# Antibody mutations at the interface with an Lcl C-terminal domain

Target, a bacterial Lcl C-terminal domain-containing protein: MEERFIVEKDKVVLDKQTGLMWQRGASTDRIVWKDGFEYIQKLNADNFGGYIDWRYPTKEELASLIVPDENRISGLYIDPVFEKQRNCWSSTQCEGHGHQACYADFYYGDMYVVEENYANFFVRAVRTGNGD

Starting antibody Fv: VH: EVQLVQSGAEVKKPGSSVKVSCKASGGTFSKYVISWVRQAPGQGLEWMGVIILIFGTTNYAQKFQGRVTITADESTSTAYMELSSLRSEDTAVYYCARNGEGSYNILSFDYWGQGTLVTVSS VL: NFMLTQPHSVSESPGKTVTISCTRSSGSKKRPNFQWYQQRPGSAPTTVIYDDGKRPSGVPDRFSGSIDSSSNSASLTISGLKTEDEADYYCQSSDLKLYTAVFGGGTKLTVL

Folding the sequences together gives this model.
């Protein structure tokens, strides 16, 4: 079987199943949802991993990182090539009351919603890989 | 110093309604998630429903759907639970319980009210 | 839409360790959430474990919670049992997509 995730430059993870490239880590701090856009701008300004086209992942993109089995060492439902951030924001706002945004909880292994100013979560950036 | 202080005991007749209050202090009420939980004599805890102030929504356990109404008054930092069409089996202690700021599991209760005994008897 | 199953009662001697189990009836193999509440006779419940293992201020570290995702279950462990620990213990879990909560039936802990 071919490995799904390949670490490149120690900073970037290629997901061969989706063709997406991910930050291996995330934002240094947990931040409110709206601040994730500024984080992405800073990441591109710094040419993180040699790239300038990082984006705030959608809920569908972020959900693709949730795996069926908990990793025995980290206790998280994400491949161990990634750093151990538990909660990550998506850029997706959810329909309904107020200002709700979608996020991943890798400890529970699912996607959830919360009022966007209530919580502080990490942001793990994504980009479309160049593999045509 | 979070506190949840409930209204006093009530005696009600079958077919009537009861409205129990839960006054909160010591936090930011608009961020509270307040559940109501009851306990019949000699029985366990039974979740009735929730008001999620940060979402502006309520949700009720199926057993109580149509009979329970949970509301809140932000100006007085008070939540209310009203149960209608009372029966003798509704005799119970009614508790409010909250989740406050910063919890990612919003249906995890960190503080409880003292309880309100509601007795339904003819 | 699930049920939580607890043993009806458990007992143990002072100074010993007891474990109270709680099993969720359905759902995926992914980690469930669990909370634990203590209720002494005639009193309101108090929280002993929230967020799957955290203790509120004032709860001694001899109380601990653990989750077993593979068995869809949780355990409350009380070491160094004291007579004051004699109480009913309830597990609770929630569906954070539907915003519903469920309590277990409770476990009476007797300290002999």
């Amino acid at each position: 079987m071919e490995e799904r995730f390949i670490v490149e430059k120690d900073k970037v993870v290629l997901d061969k199943q989706t063709g997406l490239m991910w930050q291996r880590g995330a934002s240094t701090d947990r931040i409110v949802w709206k601040d994730g856009f500024e984080y992405i701008q800073k990441l591109n300004a710094d040419n993180f991993g040699g790239y300038i086209d990082w984006r705030y992942p959608t809920k569908e993109e972020l959900a693709s990182l949730i795996v069926p089995d908990e990793n025995r060492i980290s206790g998280l439902y994400i491949d161990p090539v990634f750093e151990k951030q538990r909660n990550c924001w998506s850029s997706t706002q959810c329909e309904g009351h107020g200002h709700q945004a979608c996020y991943a909880d890798f400890y529970y292994g699912d996607m959830y919603v919360v009022e966007e100013n209530y919580a502080n979560f990490f942001v793990r950036a994504v980009r479309t890989g160049n593999g045509d | 110093e979070v506190q949840l202080v409930q209204s006093g005991a009530e005696v009600k007749k079958p077919g009537s309604s009861v409205k129990v209050s839960c006054k909160a202090s010591g936090g930011t009420f608009s961020k509270y998630v307040i559940s109501w939980v009851r306990q019949a004599p000699g029985q366990g805890l039974e979740w009735m429903g929730v008001i999620i102030l940060i979402f502006g929504t309520t949700n009720y356990a199926q057993k109580f759907q149509g009979r329970v109404t949970i509301t809140a008054d932000e100006s007085t930092s008070t939540a209310y639970m009203e149960l209608s069409s009372l029966r003798s089996e509704d005799t119970a202690v009614y508790y409010c319980a909250r989740n406050g700021e910063g919890s990612y599991n919003i249906l995890s209760f960190d503080y409880w009210g003292q309880g309100t005994l509601v007795t339904v008897s003819s | 839409n699930f049920m939580l199953t607890q043993p009806h009662s458990v007992s143990e001697s002072p100074g010993k360790t007891v474990t109270i189990s709680c099993t969720r009836s359905s759902g995926s193999k992914k980690r469930p959430n669990f909370q634990w509440y203590q209720q002494r006779p005639g009193s309101a419940p108090t929280t002993v474990i929230y967020d799957d293992g955290k203790r509120p201020s004032g709860v001694p570290d001899r109380f601990s919670g653990s989750i077993d995702s593979s068995s869809n279950s949780a355990s409350l462990t009380i070491s160094g049992l004291k007579t004051e620990d004699e109480a009913d213990y309830y597990c609770q879990s929630s569906d954070l997509k539907l915003y519903t909560a469920v309590f277990g039936g409770g476990t009476k802990l007797t300290v002999l």

The site is rich in aromatic residues. The heavy chain meets target V114, E115, Y118 and F121, while the light chain covers target Y77, Y107, Y108 and Y112 and the acidic E70 and D110. Numbering is sequential along each chain, and antibody residues are marked heavy or light.

All interfaces here are generated by a model and then scored, so structures and binding effects alike are predictions, not measurements. Each round is compared with the working design, the best one so far.

## Heavy CDR3 and light CDR1

Round 1 tries heavy Y104→R, replacing a ring that rests against target F121. The mutation is predicted to weaken binding greatly. The model cannot place the variant reliably, but lost aromatic packing is a plausible cause.

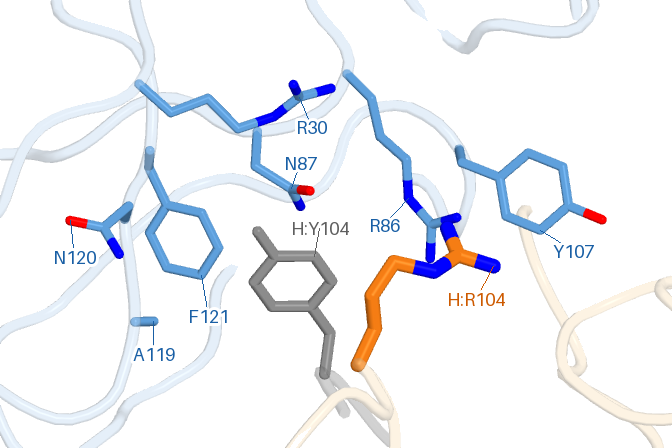
Heavy Y104→R on the earlier pose, with the old side chain in gray, the new one in orange and target residues, including R86 and F121, in blue. Throughout, dashed lines are the polar contacts of just the one model drawn; a bond that most other predictions lack is treated as absent in the text.

In round 2, light K30→I changes a lysine that lies against target Y77 and G109 and hydrogen-bonds to the latter's backbone. By the model, this variant is far less likely to bind. No dependable pose emerges, perhaps because isoleucine lacks both lysine's reach and its hydrogen-bonding tip.

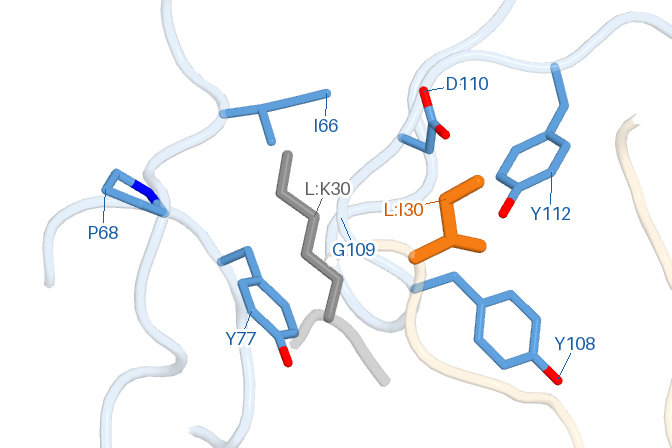
Light K30→I on the earlier pose, near target Y77 and G109.

## Contacts from both chains

Round 3 combines heavy I54→N + heavy N99→G + light R31→W + light D52→G. Heavy I54 touches target E115 and Y118, and heavy N99 hydrogen-bonds to that tyrosine. Light R31 forms a salt bridge with target E70 amid backbone hydrogen bonds and tyrosine packing, while light D52 meets target Y107 and Y108. The set is predicted to be harmful. Its pose is uncertain, and no single mutation can be blamed.

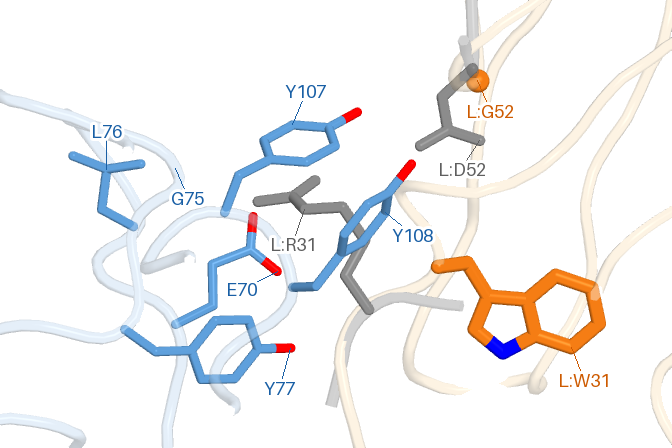
Light R31→W + light D52→G on the earlier pose, with target E70, Y77, Y107 and Y108.

## Light CDR3 and the heavy loops

Light L96→D, in round 4, puts an acid where leucine leans on target Y112. The variant is far inferior by the score and has no reliable placement. Aspartate probably covers the ring poorly and may be repelled by nearby target D110.

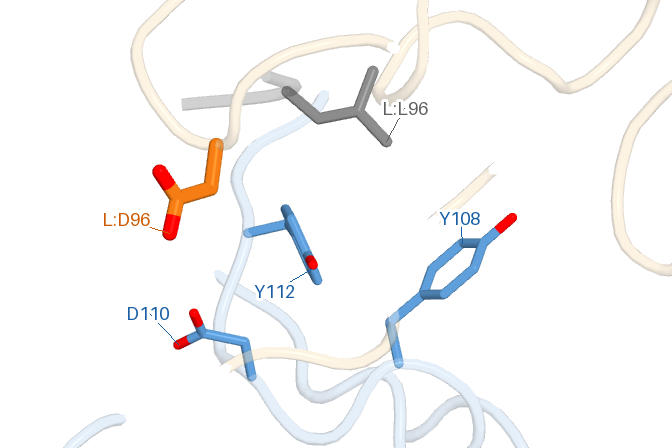
Light L96→D on the earlier pose, beside target Y108, D110 and Y112.

Round 5, heavy F55→Y, adds a hydroxyl to a ring touching target Q100 and V114. This is predicted to strengthen binding greatly, and the variant becomes the working design. The tyrosine sits against target H99 and E115 and hydrogen-bonds to target N117, while neighboring contacts rearrange. A ring with a polar tip seems to suit this polar patch.

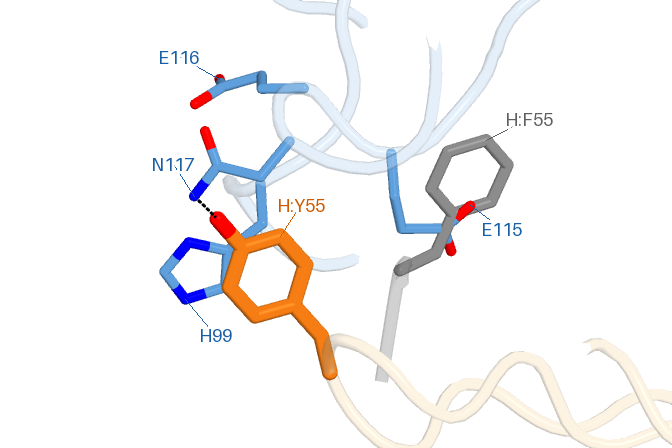
Heavy F55→Y among target H99, E115 and N117.

In round 6, heavy K31→S shortens a lysine that only grazes target N117 and Y118. Predicted binding weakens. Serine still brushes target Y118, and such faint contacts do not explain the loss.

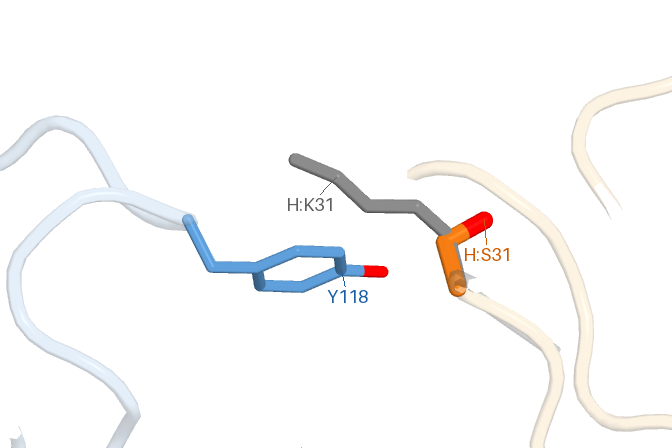
Heavy K31→S beside target Y118.

Round 7 tests light L96→R, where the leucine now contacts target Y108 and Y112. The mutation is predicted to be helpful and is carried forward. Arginine keeps that packing and adds a hydrogen bond to target Y103 and a salt bridge with target D105, though it approaches the positive target R86. Unlike aspartate, it has a long hydrocarbon stem that can presumably stand in for leucine.

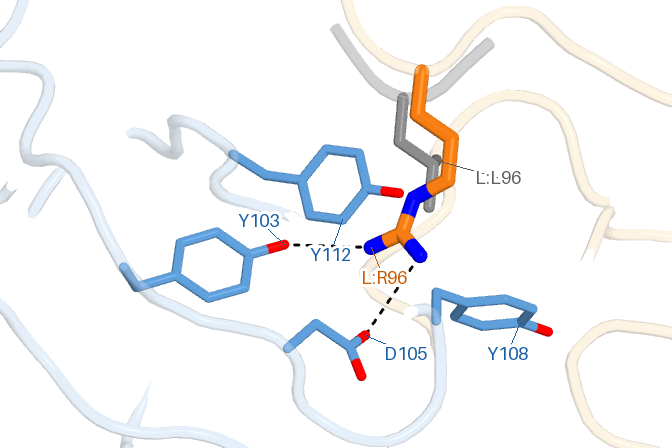
Light L96→R with target Y103, D105, Y108 and Y112.

## Around target Y108, Y118 and F121

Round 8 brings heavy K31→S + heavy L53→T + heavy E101→D + light N33→D. Heavy K31 skims target Y118, heavy L53 and E101 make no lasting target contact, and light N33 rests on target Y108. The combination is superior by the score, and all four mutations enter the working design.

Heavy S31 now packs against target Y118. Light D33 stays on target Y108, which gains a backbone hydrogen bond from light D52. Light R96 loses its polar links to target Y103 and D105 but also moves clear of target R86. No mutation can be credited separately, and heavy K31→S, unfavorable alone, may be either helped or outweighed by its companions.

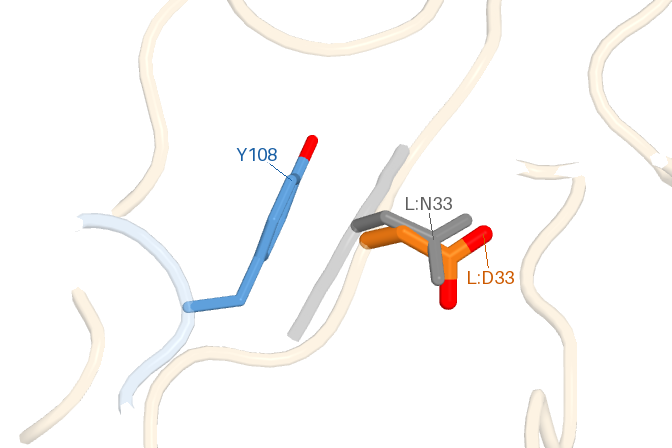
Light N33→D against target Y108.

Heavy Y104→M, in round 9, replaces a ring now nestled against target V114, A119 and F121. The model makes this variant less likely to bind. Methionine retains only the contact with target F121, which, taken with the arginine result, suggests that the patch prefers a broad ring to a flexible chain.

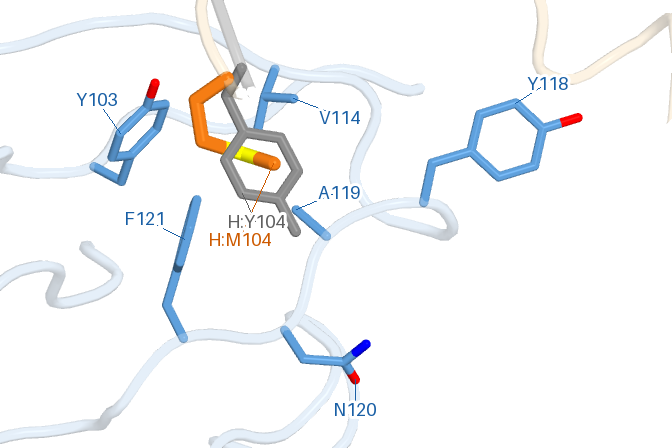
Heavy Y104→M facing target V114, A119 and F121.

Round 10 is light D52→N. The aspartate forms a salt bridge with target R86, touches target Y107 and hydrogen-bonds through its backbone to target Y108. The change is predicted to weaken binding. Asparagine scarcely reaches either tyrosine and the salt bridge is gone; since the two side chains are similar in shape, charge probably matters.

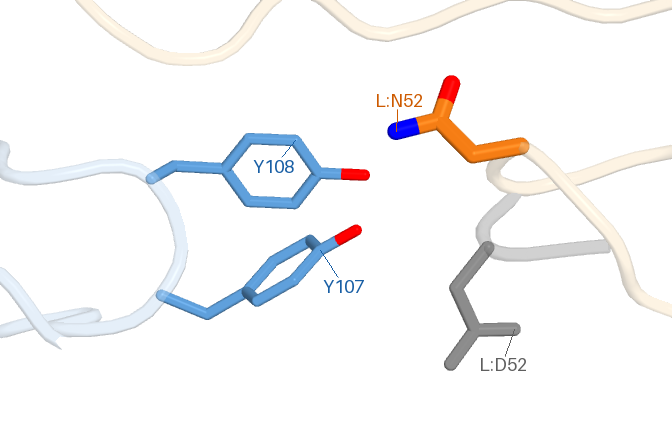
Light D52→N near target Y107 and Y108.

Round 11 tries heavy G102→L + light D52→N + light R96→L + light L98→K. Heavy G102 and light L98 have no stable target partner, light D52 pairs with target R86, and light R96 lies on target Y112. Together the mutations are predicted to be very harmful. Heavy L102 reaches target Y118 and light N52 hydrogen-bonds to target Y107, but the pose shifts, the salt bridge disappears, and heavy Y55 loses its current contacts with target H97 and E115. Light D52→N probably contributes, given its result alone.

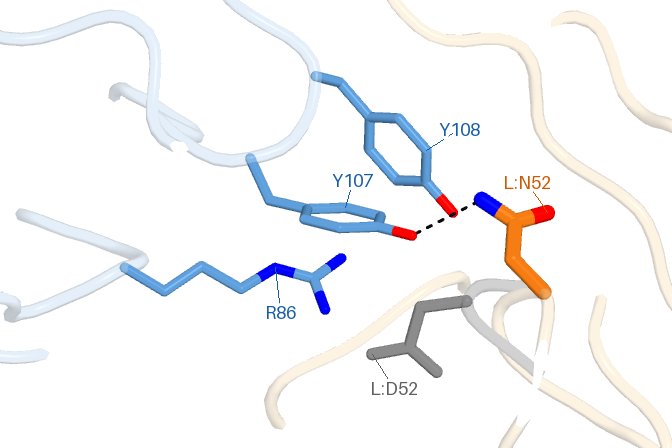
Light D52→N with target R86, Y107 and Y108.

## CDR1 of each chain

In round 12, heavy S30→Y enlarges a serine at the fringe of target Y118. It is predicted to be harmless but brings no clear gain, so it is not kept. The tyrosine reaches target V114 while heavy S31 and I54 lose their packing on target Y118, apparently an even trade.

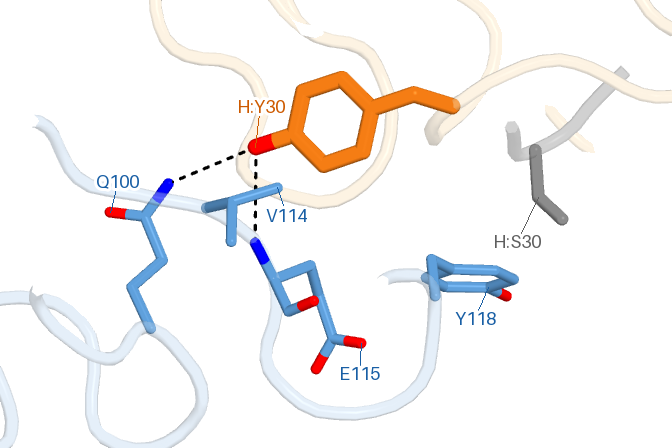
Heavy S30→Y near target V114 and Y118.

Light D33→S, in round 13, trims a residue lying against target Y108. By the score, the result is inferior. Serine still touches the ring, while light K97 loses a hydrogen bond to the backbone of target M111, so the cost may be indirect.

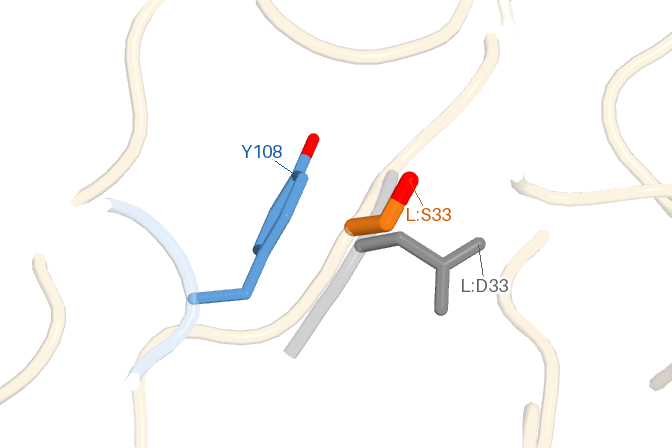
Light D33→S beside target Y108.

## Light CDR2 and CDR3

Round 14, light K54→E, reverses the charge of a lysine close to the likewise positive target R86. Binding is predicted to become much weaker. Glutamate finds no steady partner, light D52 loses its salt bridge with target R86, and light D51 loses a hydrogen bond to target Y108. Another acid may unsettle this already acidic loop.

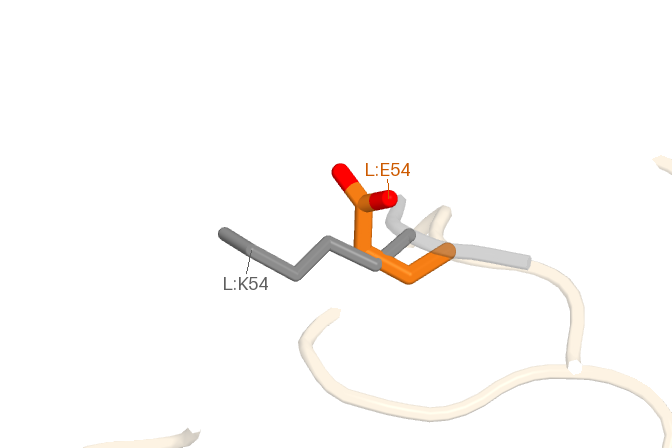
Light K54→E, with no target residue close enough to draw.

Round 15 combines light D33→M + light D52→Q + light R96→V + light K97→Y, at residues whose partners include target Y108, R86, Y112 and D110, respectively. The variant is much less likely to bind, by the model. Removing salt-bridging charges may matter, but without a trustworthy pose the cause remains open.

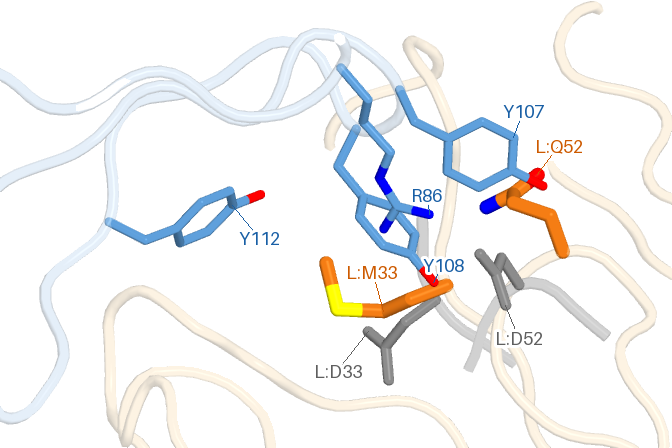
Light D52→Q + light D33→M on the earlier pose, with target R86, Y107, Y108 and Y112.

Round 16 takes light K97→Y alone. The lysine forms a salt bridge with target D110, hydrogen-bonds to the backbone of target M111 and lies along target Y112. The mutation is predicted to be harmful. Tyrosine touches and hydrogen-bonds to target D110, which seems a poor exchange for the charge pair and the other contacts.

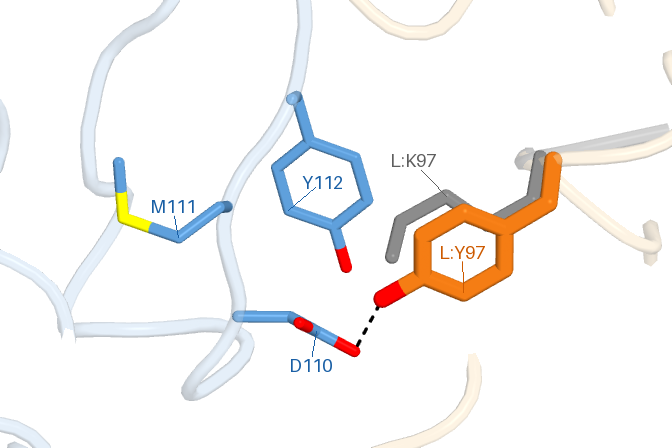
Light K97→Y beside target D110, M111 and Y112.

## The whole interface

The best design is the one from round 8, far superior to the start by the score and with a confidently modelled interface. It carries heavy K31→S + heavy L53→T + heavy F55→Y + heavy E101→D + light N33→D + light L96→R.

Final design: VH: EVQLVQSGAEVKKPGSSVKVSCKASGGTFSSYVISWVRQAPGQGLEWMGVIITIYGTTNYAQKFQGRVTITADESTSTAYMELSSLRSEDTAVYYCARNGDGSYNILSFDYWGQGTLVTVSS VL: NFMLTQPHSVSESPGKTVTISCTRSSGSKKRPDFQWYQQRPGSAPTTVIYDDGKRPSGVPDRFSGSIDSSSNSASLTISGLKTEDEADYYCQSSDRKLYTAVFGGGTKLTVL

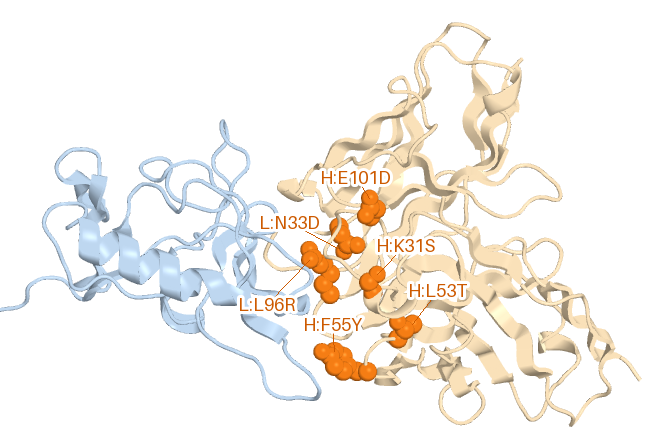
The final complex, with the target in pale blue, the antibody in pale orange and the mutated side chains as orange spheres.

On the heavy chain, the predictions favor tyrosine at position 55, offering a ring and hydroxyl to target H97 and E115, and at position 104, covering target V114, A119 and F121. Heavy S31 and I54 pack against target Y118.

On the light chain, they favor long, positive side chains that can lie along tyrosines: light K30 on target Y77, and light R96 and K97 on target Y112, with light K97 also pairing with target D110. Light R31 is closely engaged around target E70, though never tested alone. Aspartate is preferred at light 33, against target Y108, and at light 52, opposite target R86.

The predictions disfavor acids at light 54 and 96, flexible chains at heavy 104, and the neutral replacements tried at light 30, 33, 52 and 97. Even an apparent charge clash is best judged together with the neighboring contacts that a mutation could disturb.